# A nanobody against L-dopachrome isomerase

An aspartate on a surface loop, with an arginine beside it and a phenylalanine nearby, marks this site on L-dopachrome isomerase from Diversispora epigaea. The binder is a 123-residue nanobody. All the structures and binding effects that follow come from computation, and none has been measured.

Target sequence: MPVIEVKTNVKVQNHHEFLTELSTLIADLLDRTVAVTWASLEDCKSLYFASNNDPAYIVRVKSVFTIDLEHNKETSKKLSEFFYNKLGAPNDRGIIFFADPGKENCGWNGTTLVALDV

Starting nanobody: QVQLVESGGGLAKPGGSLRLSCVATGTTSNKLPEGWYRQAPGKDRELVAEIGSRGSTKYADSVKGRFTISRDDAKNAVYLQMSDLKSEDTAVYYCNIEGVRVSKGRVYFEYYWGQGTRVTVSS

This is the structural model for those sequences.
């Protein structure tokens, strides 16, 4: 169940198109299905890096699968390409945080991902 | 409906090898990672290994370098090759498939489990 959250100071004209493409990309990169992928976008906010508001982004990626140094390098590369193309933000004006919270630390449907015995 | 049948468990000596098999019948509309879990007496069930539809793998630290997960999509099968077995590997091993069903715009996230296959490692 991948989660990607994007904060940017770039106004995105079509949020639906952006989130559709982002959801497909992150699900593929993390070897998960888009059917249980979460994606959010916050644009039009004051976001500074290096004391200016040139195009930039702060991104958080959470998944219980394919989060490690080798995978994170590839995911960072592909996401940075996507954000450059969609936001015009240079790679060095974006930061991406990766986390594997563990299934026991993910709540869904009133329980955790570990406790789903069906 | 999905049914899972594990096989390949048994008795092994330390340093030995076993190959577990899990065959699934039925289908899901979404392909999620397939995995192996184990439960030792008096302990909680723990992850051993997971494999994604594109072949990405994840291993528990305790089995890295000794166990290998693989899949054969044509046979709807997932395998666990266990090598350099240790007494702490003694457990009942379960395979699972994560199912995703969408009905009337709602997502149902379900796990399917087999009956388990016992692995005993003793000197």

Numbering runs sequentially along each chain and follows no antibody scheme. At the start, the nanobody's CDR2 gathers around that aspartate, Asp31, and lies against the target's Phe65. CDR3 reaches the target's Trp108 and Leu116, while the nanobody's Glu50 and Glu98 pair with the target's Lys103. Each round tests a substitution in the nanobody against the best design so far.

Round 1. L32Q, in CDR1, is predicted to bind better and is carried forward. The leucine only grazes the target's Thr33 and Val36, and the glutamine is just as lightly placed against Arg32 and Thr33. An amide may suit this polar edge better than a poorly buried hydrocarbon, but the contacts alone do not explain the gain.

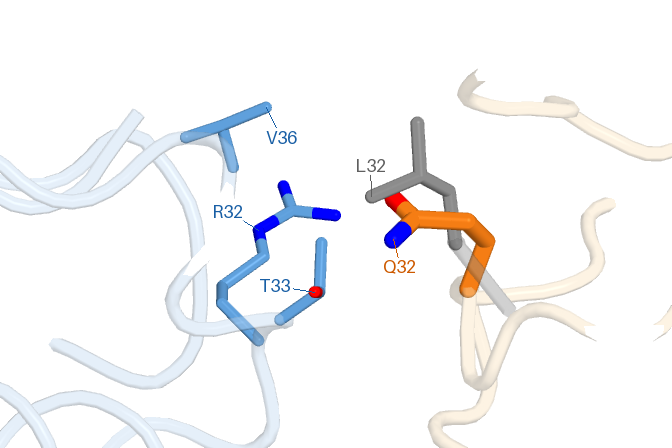
L32Q beside the target's Arg32, Thr33 and Val36, with the old side chain in gray, the new one in orange and target residues in blue. These views use one predicted model apiece and draw its polar contacts as dashes; the text counts only contacts that most of the models share.

Round 2. G52N, in CDR2, is predicted to bind far worse and is dropped. The glycine sits just within reach of the target's Asp31 and Phe65, and with asparagine there the nanobody has no reliable placement. There may be no room for this side chain, or the loop may need glycine's backbone freedom.

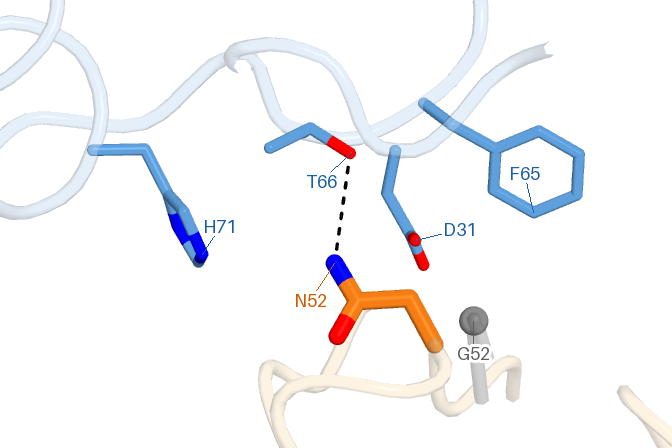
G52N with the target's Asp31, Phe65, Thr66 and His71.

Round 3. Y111I, in CDR3, leaves predicted binding about the same, so tyrosine stays. Both side chains rest against the target's Leu116, suggesting that this contact needs no aromatic ring. Elsewhere, the nanobody's Asn30 comes against the target's Thr33 and Ala35, while its Ser53 loses a hydrogen bond to Asp31.

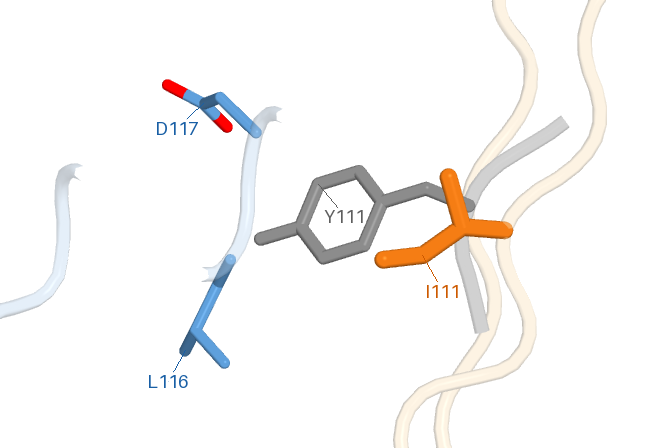
Y111I near the target's Leu116 and Asp117.

Round 4. With K58I, in CDR2, the nanobody is predicted to bind worse, and the substitution is set aside. The lysine lies along the target's Phe65, hydrogen bonds to the backbone of Val64 and forms a salt bridge with Asp100. Isoleucine keeps Phe65 and adds Thr66, but makes neither polar interaction. A branched, nonpolar group may sit poorly beside those polar partners.

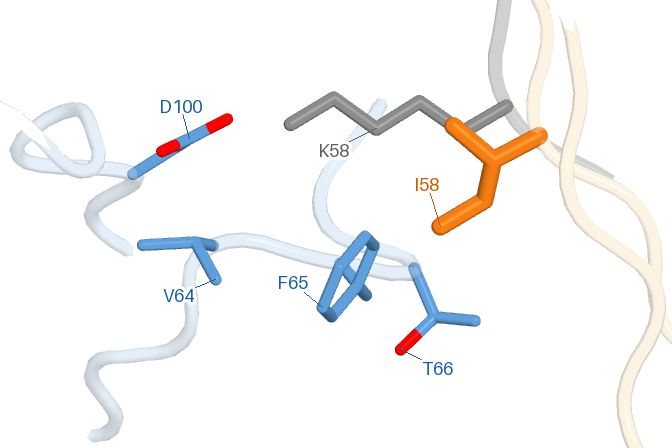
K58I among the target's Val64, Phe65, Thr66 and Asp100.

Round 5. K58N makes little difference to predicted binding and is not kept. Asparagine also gives up the bonds to the target's Val64 and Asp100, retaining only Phe65. Losing those bonds therefore cannot by itself account for the isoleucine result, and isoleucine's shape or lack of polarity is the likelier cause.

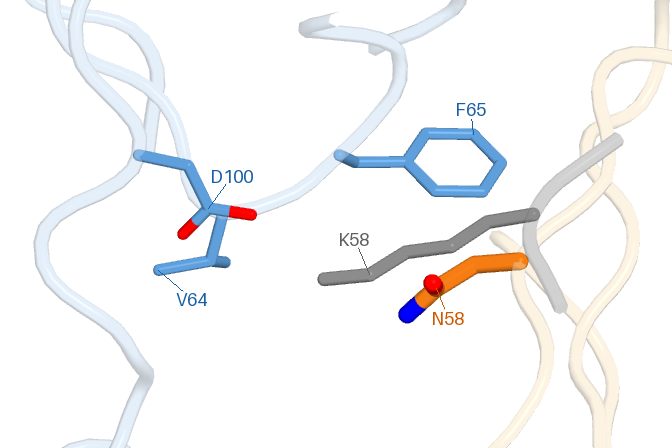
K58N with the target's Val64, Phe65 and Asp100.

Round 6. K58R is predicted to bind about as well as the best design so far, which keeps its lysine. Arginine reproduces the interactions with the target's Val64 backbone, Phe65 and Asp100, as another long, positive side chain well might.

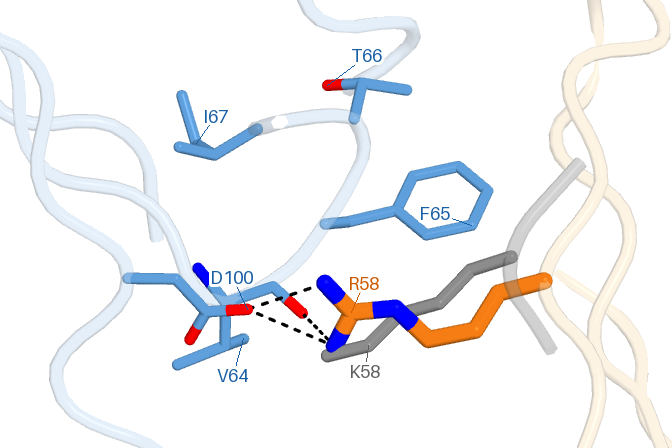
K58R beside the target's Val64, Phe65, Thr66, Ile67 and Asp100.

Round 7. S53P, in CDR2, has no clear effect on predicted binding, and serine remains. The serine hydrogen bonds to the target's Asp31 through both backbone and side chain. Proline has neither a backbone NH nor a hydroxyl, and simply leans on the aspartate. A new hydrogen bond from the nanobody's Arg54 to the target's Ala27 backbone may help offset the loss.

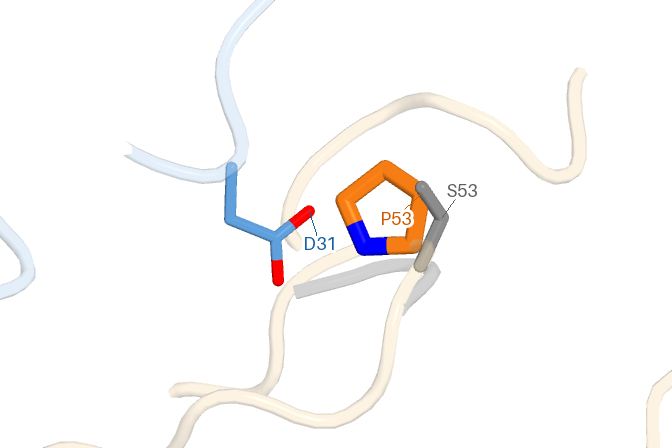
S53P next to the target's Asp31.

Round 8. F109N, in CDR3, is predicted to bind much worse and is discarded. The phenylalanine lies among the target's Met1, Val36, Trp108 and Leu116, a hydrophobic patch. The asparagine variant yields no trustworthy model of the complex. A small amide probably covers too little of this patch and finds little to replace its bonds with water.

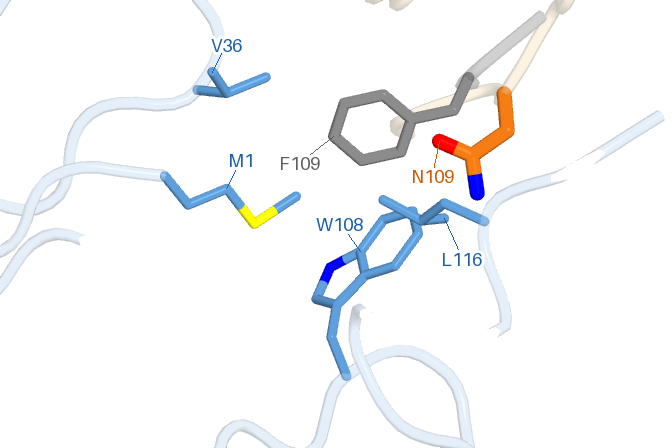
F109N with the target's Met1, Val36, Trp108 and Leu116.

Round 9. For R54T, in CDR2, the prediction is far worse binding, so arginine stays. The arginine lies against the target's Asp28 and Asp31, forms salt bridges with both, and hydrogen bonds to Asp31 through its own backbone. With threonine, the binding arrangement becomes uncertain. A short, neutral side chain presumably cannot serve this acidic pair.

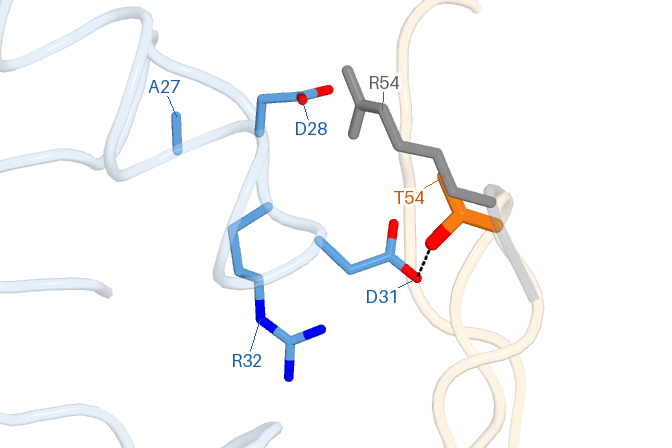
R54T near the target's Ala27, Asp28, Asp31 and Arg32.

Round 10. R54S is also predicted to bind far worse and is dropped. Again no dependable complex emerges to compare with the arginine's hold on the target's Asp28 and Asp31. Serine lacks threonine's branch, so branching alone is unlikely to be the trouble.

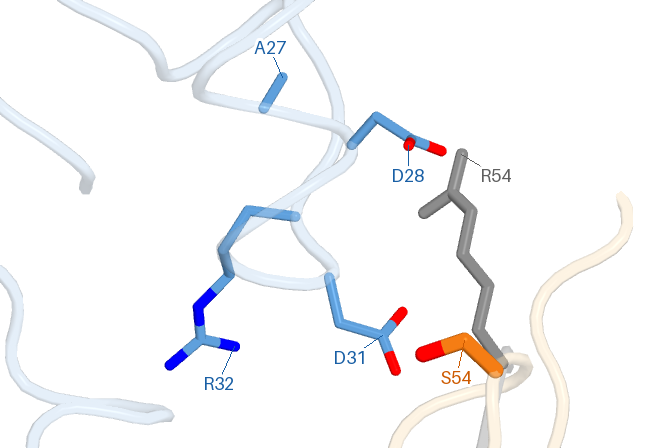
R54S, with the variant laid onto the earlier design's pose, near the target's Ala27, Asp28, Asp31 and Arg32.

Round 11. R54Y gives a design predicted to bind much worse, and it is not retained. Tyrosine offers bulk and a hydroxyl, yet the nanobody's placement is still unresolved. Every replacement tried here removes the positive charge, which points to the salt bridges with the target's Asp28 and Asp31, although arginine's shape may matter too.

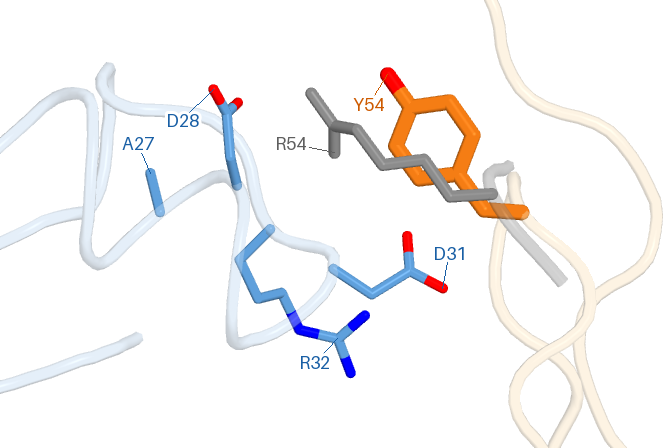
R54Y with the target's Ala27, Asp28, Asp31 and Arg32.

Round 12. Y111K leaves predicted binding essentially unchanged and is not adopted. Lysine keeps the tyrosine's contact with the target's Leu116, hydrogen bonds to that residue's backbone, and lies against Asp117 in a salt bridge. The nanobody's Asn30 also meets the target's Thr33. These additions bring no clear benefit, perhaps because water competes well for polar groups near the end of the target chain.

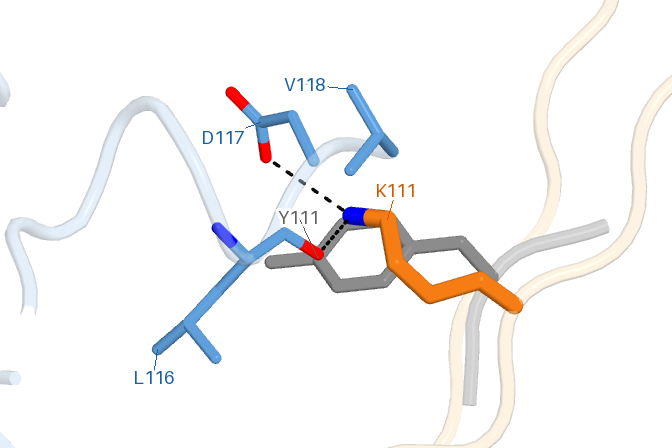
Y111K beside the target's Leu116, Asp117 and Val118.

Round 13. F109L is predicted to bind better and joins L32Q in the best design so far. Leucine keeps the phenylalanine's contacts with the target's Met1 and Trp108 but gives up Val36 and Leu116, while the nanobody's Tyr111 gains a contact with the target's Ala115. Taken with the asparagine result, this suggests that the patch needs a hydrophobic side chain, and that a smaller one may let CDR3 settle more comfortably.

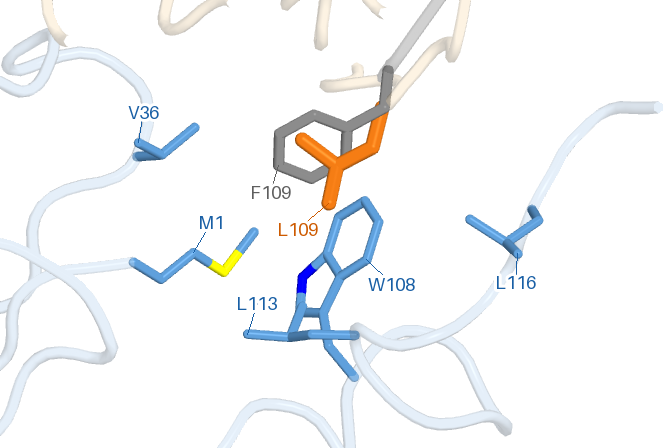
F109L among the target's Met1, Val36, Trp108, Leu113 and Leu116.

Round 14. With T28I, in CDR1, predicted binding is about level, and threonine stays. Neither side chain makes a lasting contact with the target, so the added hydrophobic surface appears to have nothing to meet.

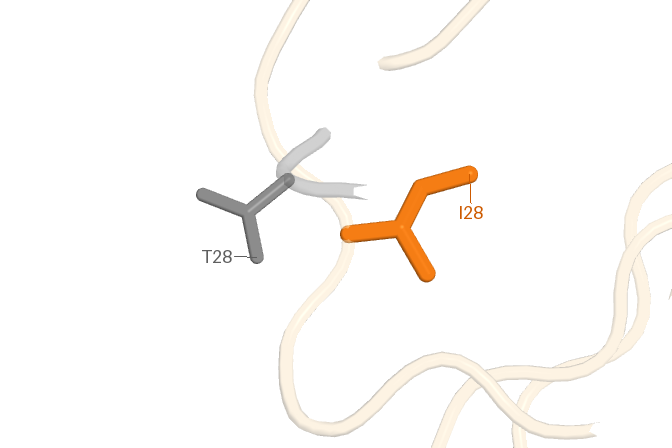
T28I, with the old binder laid onto the new pose and no target residue close enough to be drawn.

Round 15. P33I, in CDR1, is predicted to bind better and is carried forward with L32Q and F109L. The proline, which touched the target's Phe65 in the starting design, by now touches only Arg32. Isoleucine reaches both, and the nanobody's Glu98 gains a salt bridge with Arg32. The larger side chain plausibly fills the space between the arginine's aliphatic stem and the aromatic ring, though the new ion pair may share the credit.

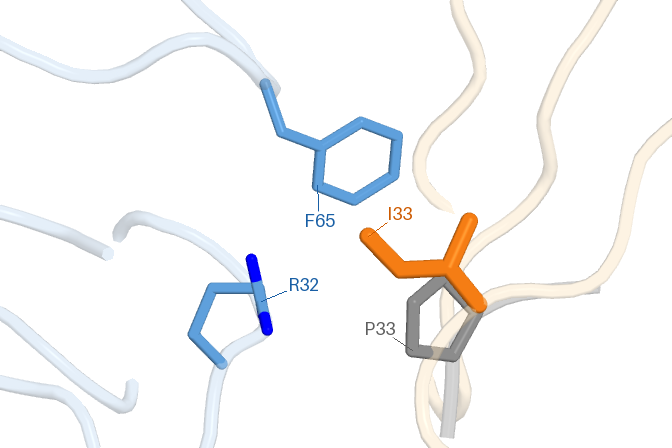
P33I with the target's Arg32 and Phe65.

Round 16. S29G, in CDR1, hardly shifts predicted binding and is left out. Neither serine nor glycine engages the target consistently, and any added loop flexibility seems to matter little.

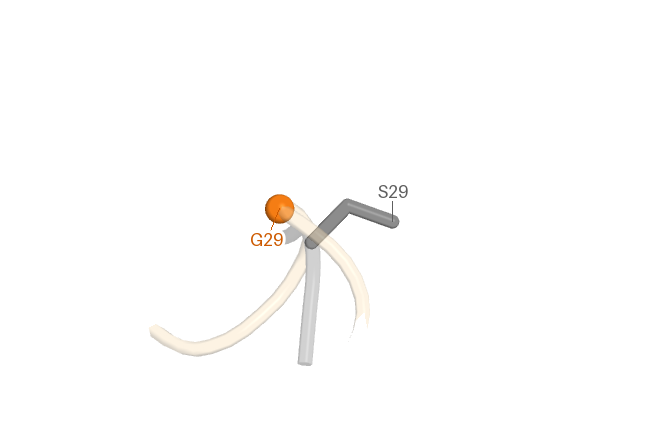
S29G, with no target residue near enough to be drawn.

Round 17. E34M, also in CDR1, is predicted to bind much as before, so glutamate remains. Although it neighbours the nanobody's Ile33, this position makes no persistent target contact with either side chain, which probably explains why removing the charge does so little.

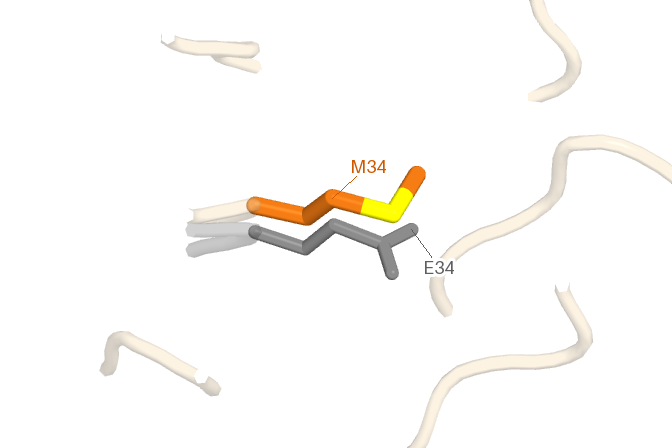
E34M, with no target residue in drawing range.

Round 18. S56D, in CDR2, brings no clear change in predicted binding and is not kept. Like serine, aspartate touches the target's Asp31 and Phe65 and makes a backbone hydrogen bond to Asp31, but it replaces the hydroxyl's bond with a nearby like charge. It gains contact with the target's Thr66 and a hydrogen bond to His71. Meanwhile, the nanobody's Arg54 and Gly55 lose hydrogen bonds to the target's Ala27 backbone and Asp31, respectively. The gains and losses may roughly cancel.

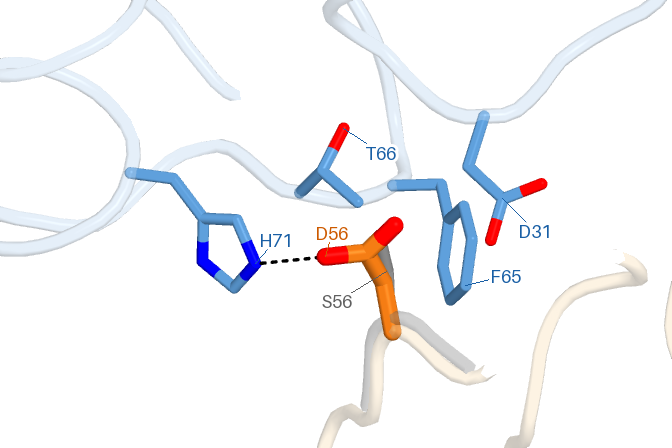
S56D among the target's Asp31, Phe65, Thr66 and His71.

The best design overall combines L32Q, P33I and F109L. It is predicted to bind far better than the starting nanobody, with moderate confidence in the modelled interface.

Final nanobody: QVQLVESGGGLAKPGGSLRLSCVATGTTSNKQIEGWYRQAPGKDRELVAEIGSRGSTKYADSVKGRFTISRDDAKNAVYLQMSDLKSEDTAVYYCNIEGVRVSKGRVYLEYYWGQGTRVTVSS

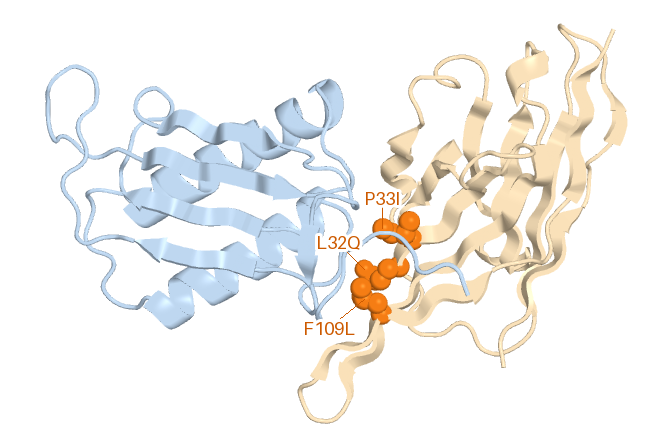
The whole final complex, with the target in pale blue, the binder in pale orange and the side chains that differ from the start as orange spheres.

On this target, the predictions favor a binder that holds the acidic pair Asp28 and Asp31 with an arginine at position 54, supported by CDR2 hydrogen bonds to Asp31 and a glycine at 52. They also favor hydrophobic side chains of the right size: leucine at 109 against the target's Trp108, and isoleucine at 33 against its Arg32 and Phe65. Glutamine is preferred to leucine at 32, and in the final model it hydrogen bonds to the target's Thr33 backbone. The nanobody's Tyr37 and Glu50 engage the target's Lys103, and its Glu98 pairs with Arg32, though these positions are untested.

Binder position 58 accepts lysine, arginine or asparagine, and positions 28, 29, 34, 53, 56 and 111 tolerate the substitutions tried without clear gain. The predictions argue against neutral replacements at 54, asparagine at 52 or 109, and isoleucine at 58.